# Tuning a minibinder against the mRNA interferase MazF

The target was the mRNA interferase MazF from Burkholderiaceae.

Target sequence: MKDGIPDAGDVVRLHVGPSRGNEQDGYRAVLVISDIVMNDITGRFTGLPITSKIRGWETEVPITSLKRPGVALVDQLRSWSHVHRELAFRGETVTKEELDAAKYAIRAFLQL

Starting binder: HLTTEEERKILEEVLERFVIDVTIIALASKDKRRKISPKAIEYMFEQVEELEKRVKDPELMKEFKKIVEKMIRFLIKKVQQ

In silico complex, binder last:
């Protein structure tokens, strides 16, 4: 992530609501798929939510390079603003192999 | 009659879909054997025409069109590869 702009392979966290003033934070981890150049142009990024709830579906892509292993959800491909939304970035990036696997799974899911 | 904020939300929803479409086309274009259809470009033009009927704030529409033009330039390159 360069100058606050997400790049493909970054894992960013979206704060999904106000904290209630306790230690609970609502974050959703997202694997960035779209390139930094387009993300800068559009003010958005496209990505896959990451969850620790592994169901074994073929639309799940294993992500094991993070502190907590999980899966990226190909069937929940979505875009978010990075200019109107606070993103948390903790220096987490997936491996090239994991990013390529996610991209391949997206192509297979959408029959590209 | 829509407020400026309501018009902004409409434009943001359309932009959200366009950005997903550009991402999908970028992924598809990695296979050089695959021919990229101009249909996404046609769809984007149609959507901009419809939005011009609904969004009255000229500055919002101007900023939205600048972003869409950049996406269309990217897609044109993919159609021509």
């Amino acid at each position: 992530m360069k100058d606050g702009i997400p790049d493909a392979g970054d894992v960013v966290r979206l704060h999904v609501g106000p904290s209630r003033g306790n230690e609970q934070d609502g974050y959703r981890a997202v694997l960035v798929i779209s390139d930094i150049v387009m993300n800068d142009i559009t003010g958005r990024f496209t990505g896959l939510p990451i969850t620790s709830k592994i169901r074994g579906w073929e639309t799940e892509v294993p992500i094991t390079s993070l502190k907590r292993p999980g899966v990226a959800l190909v069937d929940q491909l979505r875009s978010w603003s990075h200019v109107h939304r606070e993103l948390a970035f903790r220096g987490e990036t997936v491996t090239k192999e994991e990013l390529d696997a996610a991209k391949y799974a997206i192509r297979a899911f959408l029959q590209l | 009659h829509l407020t400026t904020e309501e018009e902004r939300k409409i434009l943001e929803e359309v932009l959200e879909r366009f950005v997903i479409d550009v991402t999908i086309i970028a992924l598809a274009s990695k296979d050089k054997r695959r021919k990229i259809s101009p249909k996404a470009i046609e769809y984007m033009f149609e959507q901009v025409e419809e939005l011009e009927k609904r969004v009255k704030d000229p500055e919002l529409m101007k900023e939205f069109k600048k972003i869409v033009e950049k996406m269309i330039r990217f897609l044109i390159k993919k159609v021509q590869q």

Every structure and effect described here came from a computational prediction, and none was measured.

## The binder's first helix and the residues just past it

The first step was Lys30Met, in the binder's second helix, where Lys30 sat near the like-charged target Lys103. Against the template (the best design so far), the variant lost on predicted affinity and was dropped. It had no reliable bound arrangement. Removing a repulsion would normally be expected to help, so the contacts did not explain this.

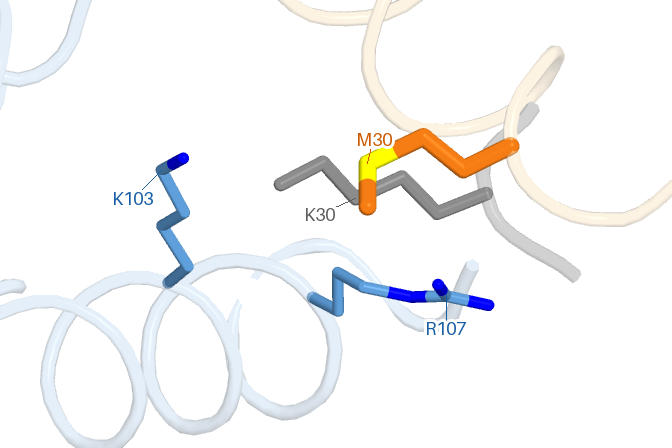
Lys30Met near target Lys103 and Arg107, with the old side chain gray, the new one orange and target residues blue. Throughout, dashed lines are the polar contacts of just the one model drawn; some don't hold up in repeat predictions, and the text doesn't count them.

Ile20Met and Thr23Lys came together in the first helix. Ile20 had rested on target Arg78 and Ser79, while Thr23 touched target Ser34 and hydrogen-bonded to Thr46. With both built in, MazF was predicted to find the binder a looser partner. The binding geometry became uncertain. A long, charged lysine may not have fitted the threonine's space, though either mutation could have been responsible.

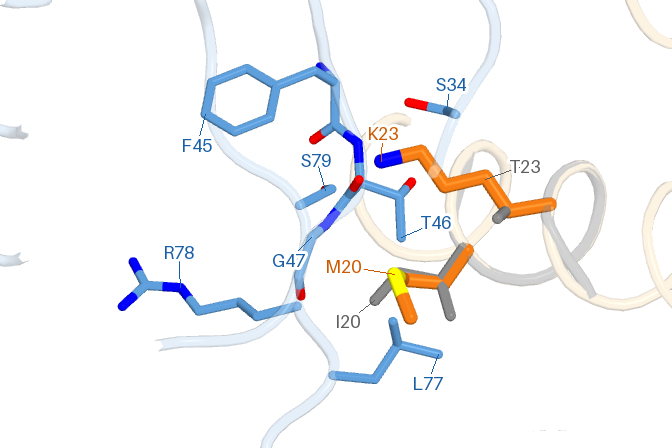
Ile20Met and Thr23Lys laid onto the template's pose, near target Ser34, Thr46, Arg78 and Ser79.

Next came Glu16Arg with Leu27Gln. Glu16 had lain against target Arg44, with a salt bridge to Arg78 and a backbone hydrogen bond to Ser79. Leu27 had nestled among target Ile33, Lys103, Ile106 and Arg107. The pair seemed to hurt predicted binding badly, and no convincing complex emerged. Placing a positive charge near two arginines and making a hydrophobic contact polar were both plausible causes.

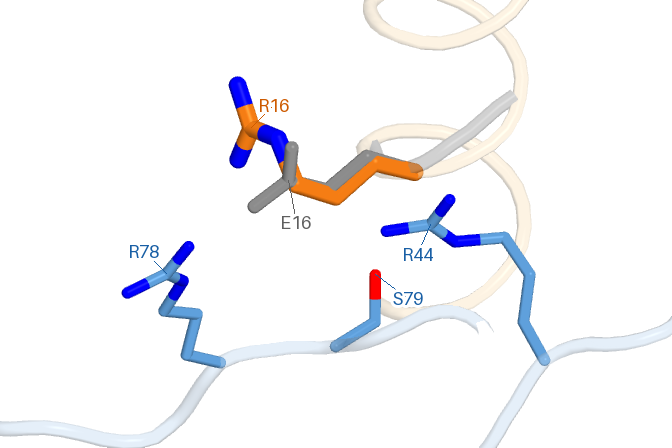
Glu16Arg laid onto the template's pose, beside target Arg44, Arg78 and Ser79.

Val19Leu lengthened a binder side chain that sat against target Thr42, Arg44 and Ser79. Relative to the template, it greatly weakened the modelled association, and the binder could not be placed reliably. This fairly polar spot probably had little room for a larger hydrocarbon group.

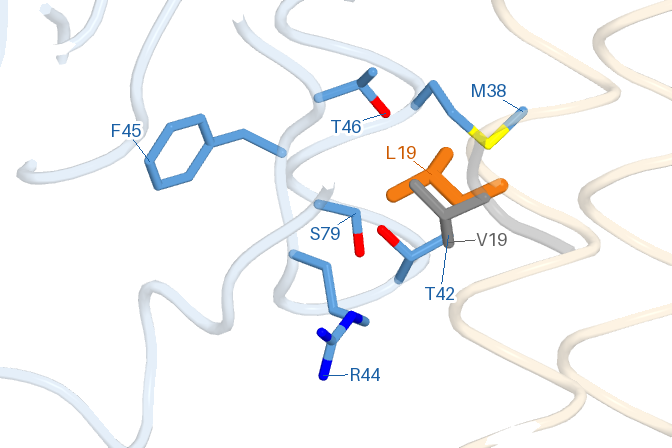
Val19Leu among target Thr42, Arg44, Thr46 and Ser79.

Glu16Ile changed only the binder glutamate that had met target Arg44, Arg78 and Ser79. The variant lost heavily on predicted affinity, so the starting design remained the template. There were no trustworthy new contacts to read. A branched hydrophobic group was presumably a poor neighbor for the arginines, particularly where it replaced a salt bridge.

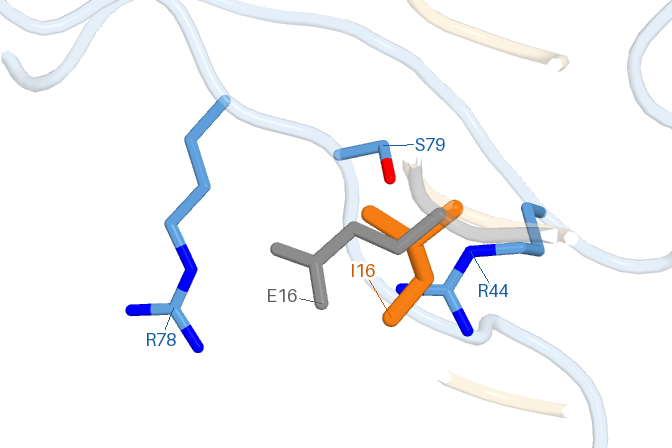
Glu16Ile laid onto the template's pose, facing target Arg44, Arg78 and Ser79.

## Around the target's C-terminal end

Ser29Asp altered the loop after the binder's first helix, where the serine had no lasting contact with the target. With this mutation, MazF was predicted to find the binder a far tighter partner, and the variant became the template.

Asp29 only grazed target Arg107 and Leu112, but contacts shifted elsewhere. Binder Glu12 gained a salt bridge to target Arg44, binder Leu27 a backbone hydrogen bond to Arg107, and binder Lys32 a contact with Leu112. Meanwhile, binder Glu16 lost its bonds to target Arg78 and Ser79, and binder Val19 came away from Ser79. The aspartate may have complemented the nearby positive charge, or shaped the loop so that the binder seated differently.

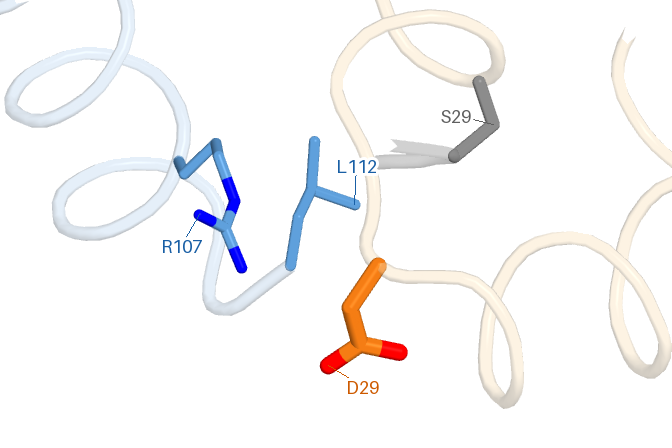
Ser29Asp near target Arg107 and Leu112, with the old binder laid onto the new pose.

Thr23Phe and Ile24Trp put two aromatics into the first helix. Thr23 had met target Ser34 and Thr46, and Ile24 had lain against target Leu77, Leu110 and Leu112. The pair seemed to hurt modelled binding. Phe23 reached further, to target Ile33, Leu77 and Ile106, but could not hydrogen-bond to Thr46, while Trp24 kept only Leu112. Binder Leu27 also shifted off target Ile33. The rings probably disturbed the seating of the helix, although their effects could not be separated.

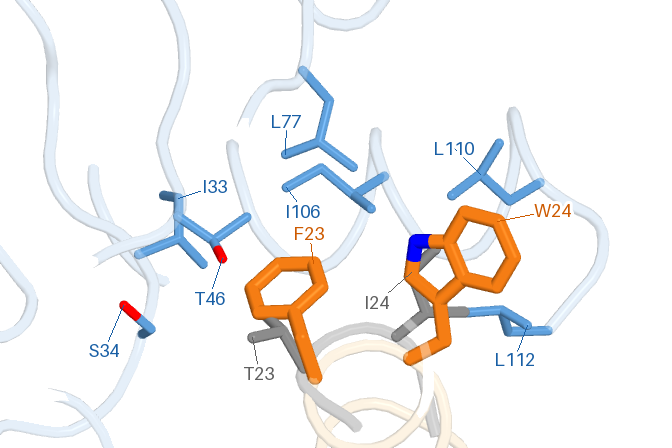
Thr23Phe and Ile24Trp with target Ile33, Thr46, Leu77, Ile106, Leu110 and Leu112.

Leu27Trp enlarged the binder residue that sat on target Ile33, Lys103 and Ile106. Relative to the template, it sharply weakened the predicted association. Trp27 kept those neighbors but lost the backbone hydrogen bond to target Arg107. Binder Thr23 and Ile24 changed partners, and the distant salt bridge from binder Glu12 to target Arg44 disappeared. This suggested that the bulky double ring had nudged the whole helix.

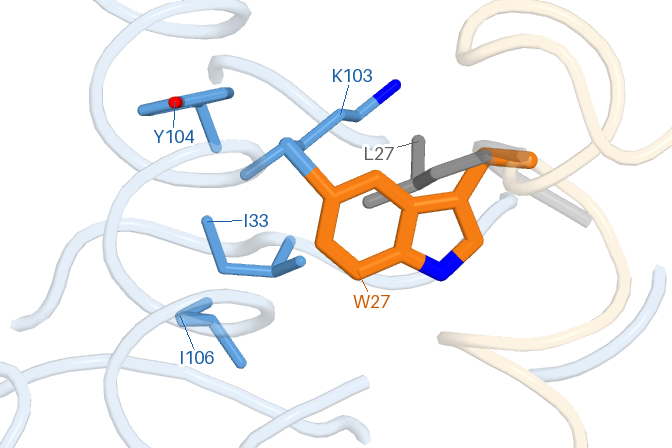
Leu27Trp beside target Ile33, Lys103 and Ile106, with the old binder laid onto the new pose.

Leu27Lys put a charge in place of that same leucine and its largely hydrophobic contacts. Against the template, it lost by a wide margin on predicted affinity. No dependable complex was found, but burying an amine beside the target's isoleucines, close to Lys103 and Arg107, was likely costly.

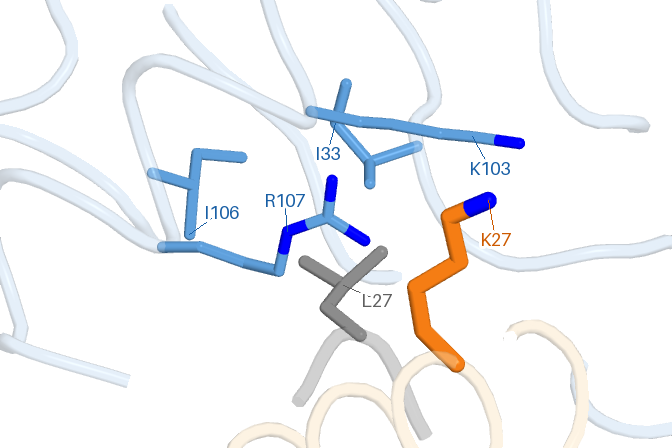
Leu27Lys among target Ile33, Lys103, Ile106 and Arg107.

## The target surface from Asp35 to Arg44

The next step combined Leu15Ala in the first helix with Phe74Tyr in the third. Leu15 had leaned on target Arg44, and Phe74 on target Val37 and Met38. MazF was predicted to find this binder an essentially unchanged partner, so the template stayed. Ala15 no longer held contact with the target. Tyr74 kept the ring's contacts and hydrogen-bonded to target Asp35, which also gained a salt bridge from binder Lys78. A loss at one site may have cancelled a gain at the other.

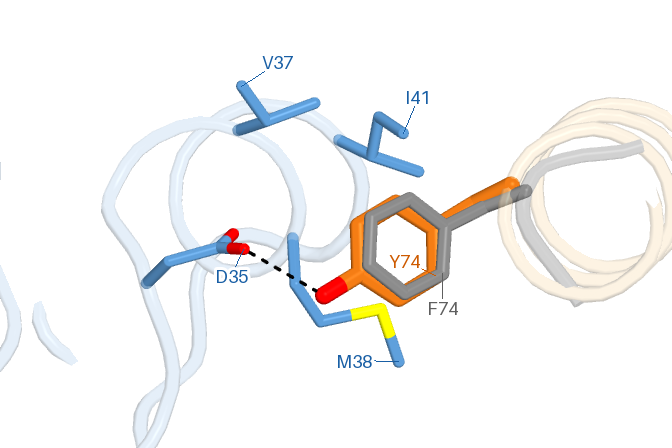
Phe74Tyr beside target Asp35, Val37, Met38 and Ile41.

Leu15Phe swapped the binder leucine on target Arg44 for a ring. It seemed to hurt predicted binding severely. Phe15 touched target Thr42 as well as Arg44, while binder Ile67 lost its own contact with Thr42. The rigid ring may have crowded this area, though the contacts hardly accounted for so large a drop.

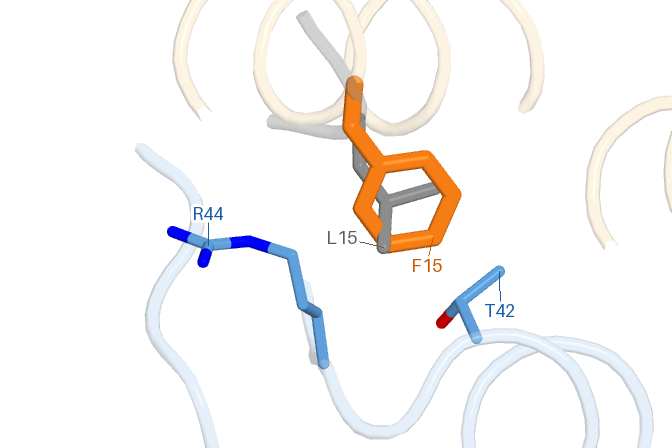
Leu15Phe next to target Thr42 and Arg44.

Leu15Tyr replaced the same leucine on target Arg44 with a hydroxyl-bearing ring. Relative to the template, it weakened the computed association. Tyr15 lay on target Thr42 and Arg44 and hydrogen-bonded to the Thr42 backbone, but binder Glu12 lost its salt bridge to Arg44. Both aromatics apparently fitted less well than leucine, with the hydroxyl perhaps recovering part of the cost.

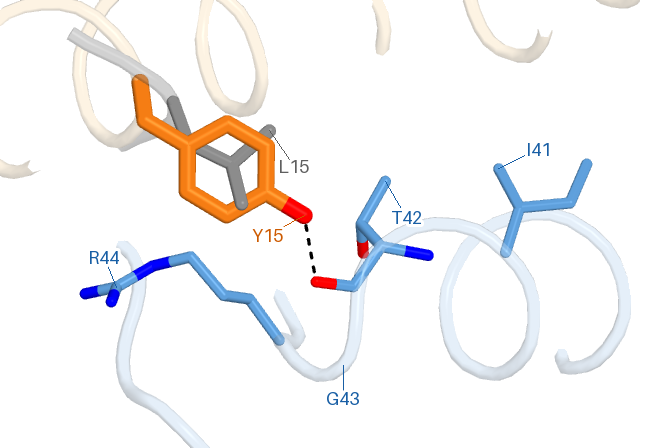
Leu15Tyr alongside target Ile41, Thr42, Gly43 and Arg44.

Phe74Tyr was then made alone, at the binder ring resting on target Val37 and Met38. It won on predicted affinity and joined Ser29Asp in the template. Target Asp35 again received a hydrogen bond from binder Tyr74 and a salt bridge from binder Lys78. The hydroxyl probably helped by adding a polar link without giving up hydrophobic contact. The result also implied that Leu15Ala had offset this benefit in the earlier pair.

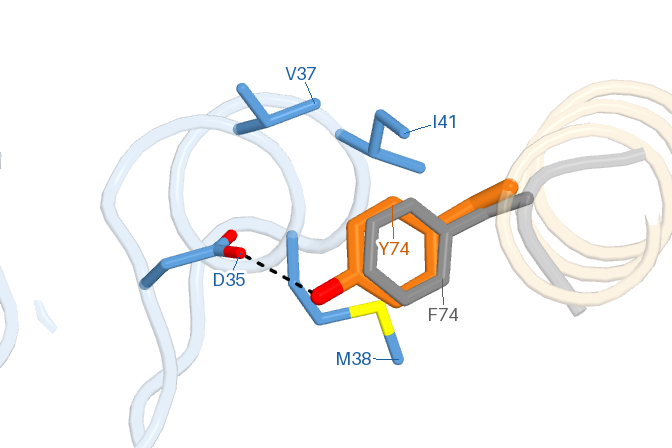
Phe74Tyr with target Asp35, Val37, Met38 and Ile41.

## Along the first helix's contact face

Glu16Thr shortened a binder residue that, in this template, simply rested against target Arg44. With it in place, MazF was expected to find the binder much the same partner, and the mutation was not kept. Thr16 hydrogen-bonded to Arg44. The contrast with isoleucine could have reflected threonine's polarity, or the fact that the salt bridge to target Arg78 had already gone.

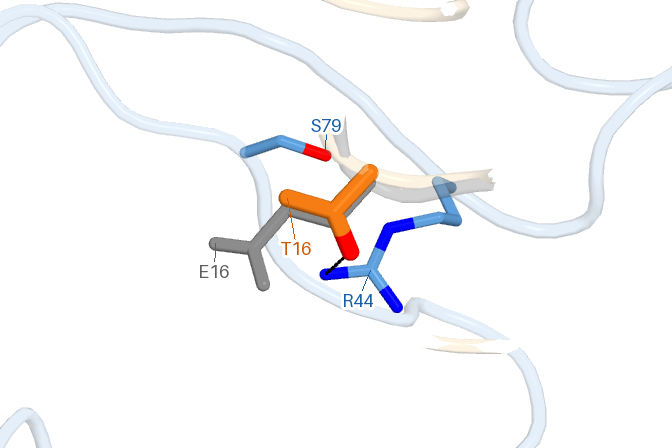
Glu16Thr near target Arg44 and Ser79.

Leu27Tyr returned to the binder leucine on target Ile33, Lys103 and Ile106. It seemed neutral for predicted binding, and leucine stayed. Tyr27 touched Ile33 and Lys103 and hydrogen-bonded to the Ile33 backbone. In exchange, binder Thr23 lost its bond to target Thr46, and binder Ile24 left target Leu77. The new bond, which tryptophan had not made, may have paid for accommodating the ring.

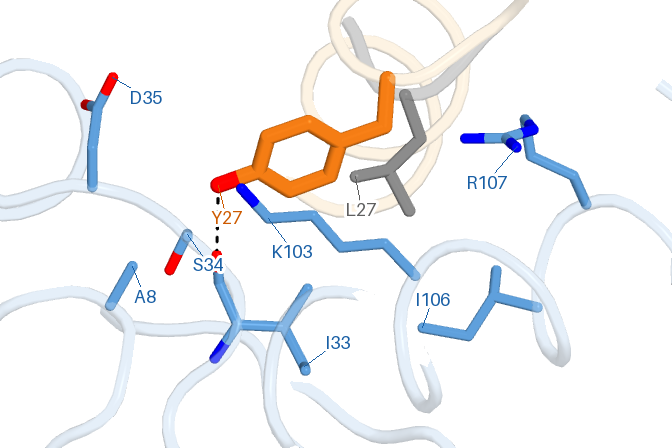
Leu27Tyr among target Ile33, Ser34, Lys103 and Ile106.

Glu16Gly removed the binder side chain lying on target Arg44 altogether. Relative to the template, it did not appreciably alter the modelled association and was not carried forward. Gly16 made a backbone hydrogen bond to target Ser79. The glutamate side chain apparently contributed little in this version of the interface.

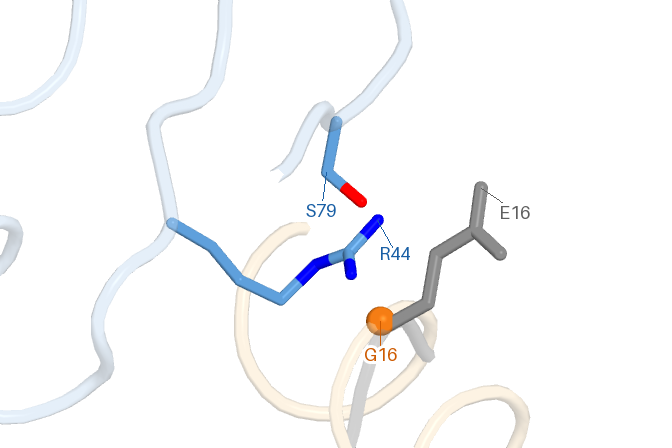
Glu16Gly beside target Arg44 and Ser79.

Glu16Tyr and Thr23Tyr replaced the binder's glutamate on target Arg44 and its threonine on target Ser34 and Thr46. Against the template, the variant lost heavily on predicted affinity, and its placement on MazF was unresolved. Crowding at position 23 would have fitted the earlier lysine and phenylalanine results, but each of those also came with a second mutation, and Tyr16 could have contributed here.

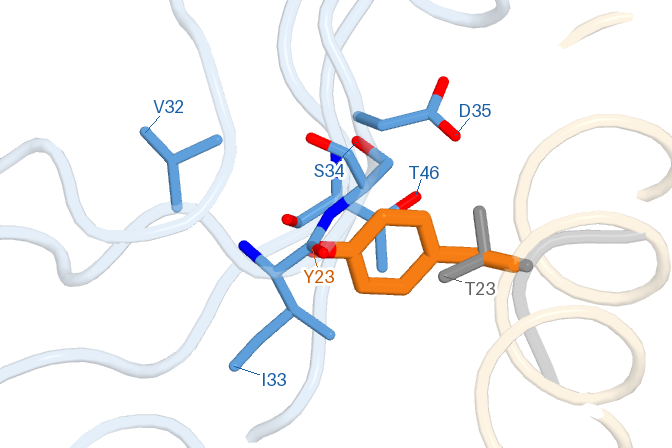
Thr23Tyr laid onto the template's pose, near target Ile33, Ser34, Asp35 and Thr46.

Val19Asp came with Ala28Ser in the binder's loop. Val19 had sat on target Thr42 and Arg44, while Ala28 only brushed target Arg107 and Leu112. With both mutations, MazF was predicted to find the binder a tighter partner, and the variant became the template.

Asp19 lay against target Arg44 and Ser79 and hydrogen-bonded to Thr46 and Ser79. Ser28 just skimmed target Leu112, and binder Ile67 lost contact with target Thr42. Unlike leucine, a compact carboxylate could pair with the two hydroxyls while sitting beside a positive charge. That made Asp19 a plausible contributor, but neither mutation was tested alone.

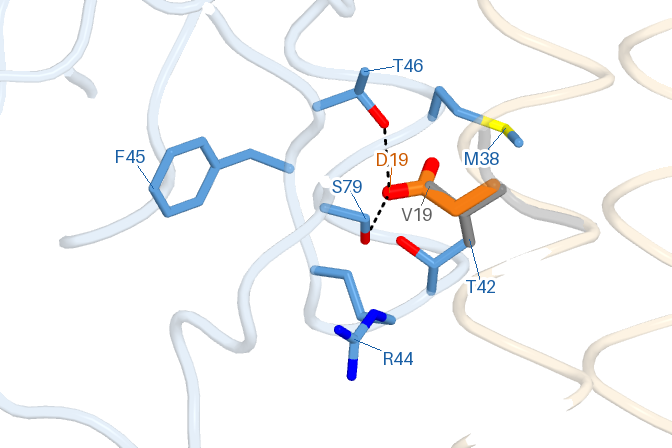
Val19Asp among target Thr42, Arg44, Thr46 and Ser79.

## The whole interface

The best design overall carried Val19Asp, Ala28Ser, Ser29Asp and Phe74Tyr. It was predicted to bind far better than the start, with a confidently modelled interface.

Final binder: HLTTEEERKILEEVLERFDIDVTIIALSDKDKRRKISPKAIEYMFEQVEELEKRVKDPELMKEFKKIVEKMIRYLIKKVQQ

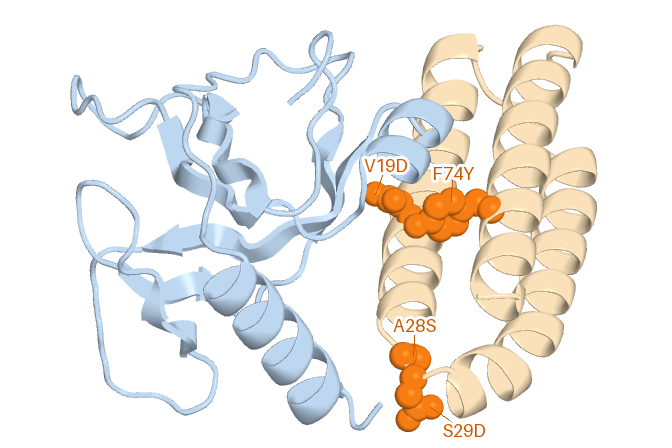
The final complex, with the target pale blue, the binder pale orange and side chains that differ from the start as orange spheres.

The predictions favored a first helix whose chemistry changed along its length to match MazF. Around target Arg44, Thr46 and Ser79, that meant acidic or small polar binder residues (Glu12, Asp19 and Thr23), flanked by Leu15 and Ile20. Further along, it meant medium-sized hydrophobic ones: Ile24 on the target's three leucines, and Leu27 on target Ile33 and Ile106. Tyrosine was tolerated at 27, as were threonine and glycine at 16 in the later template.

Beyond that helix, the clearest predicted gains came from Asp29 in the binder's loop, despite its slight direct contact, and from Tyr74, which covered target Val37 and Met38 and joined binder Lys78 in engaging target Asp35.

The predictions argued against aromatics at binder position 15 (and probably alanine), leucine at 19, and tryptophan or lysine at 27. Isoleucine at 16 and methionine at 30 were disfavored, at least in the starting design. Large side chains at 23 also looked risky, although that evidence came only from paired mutations.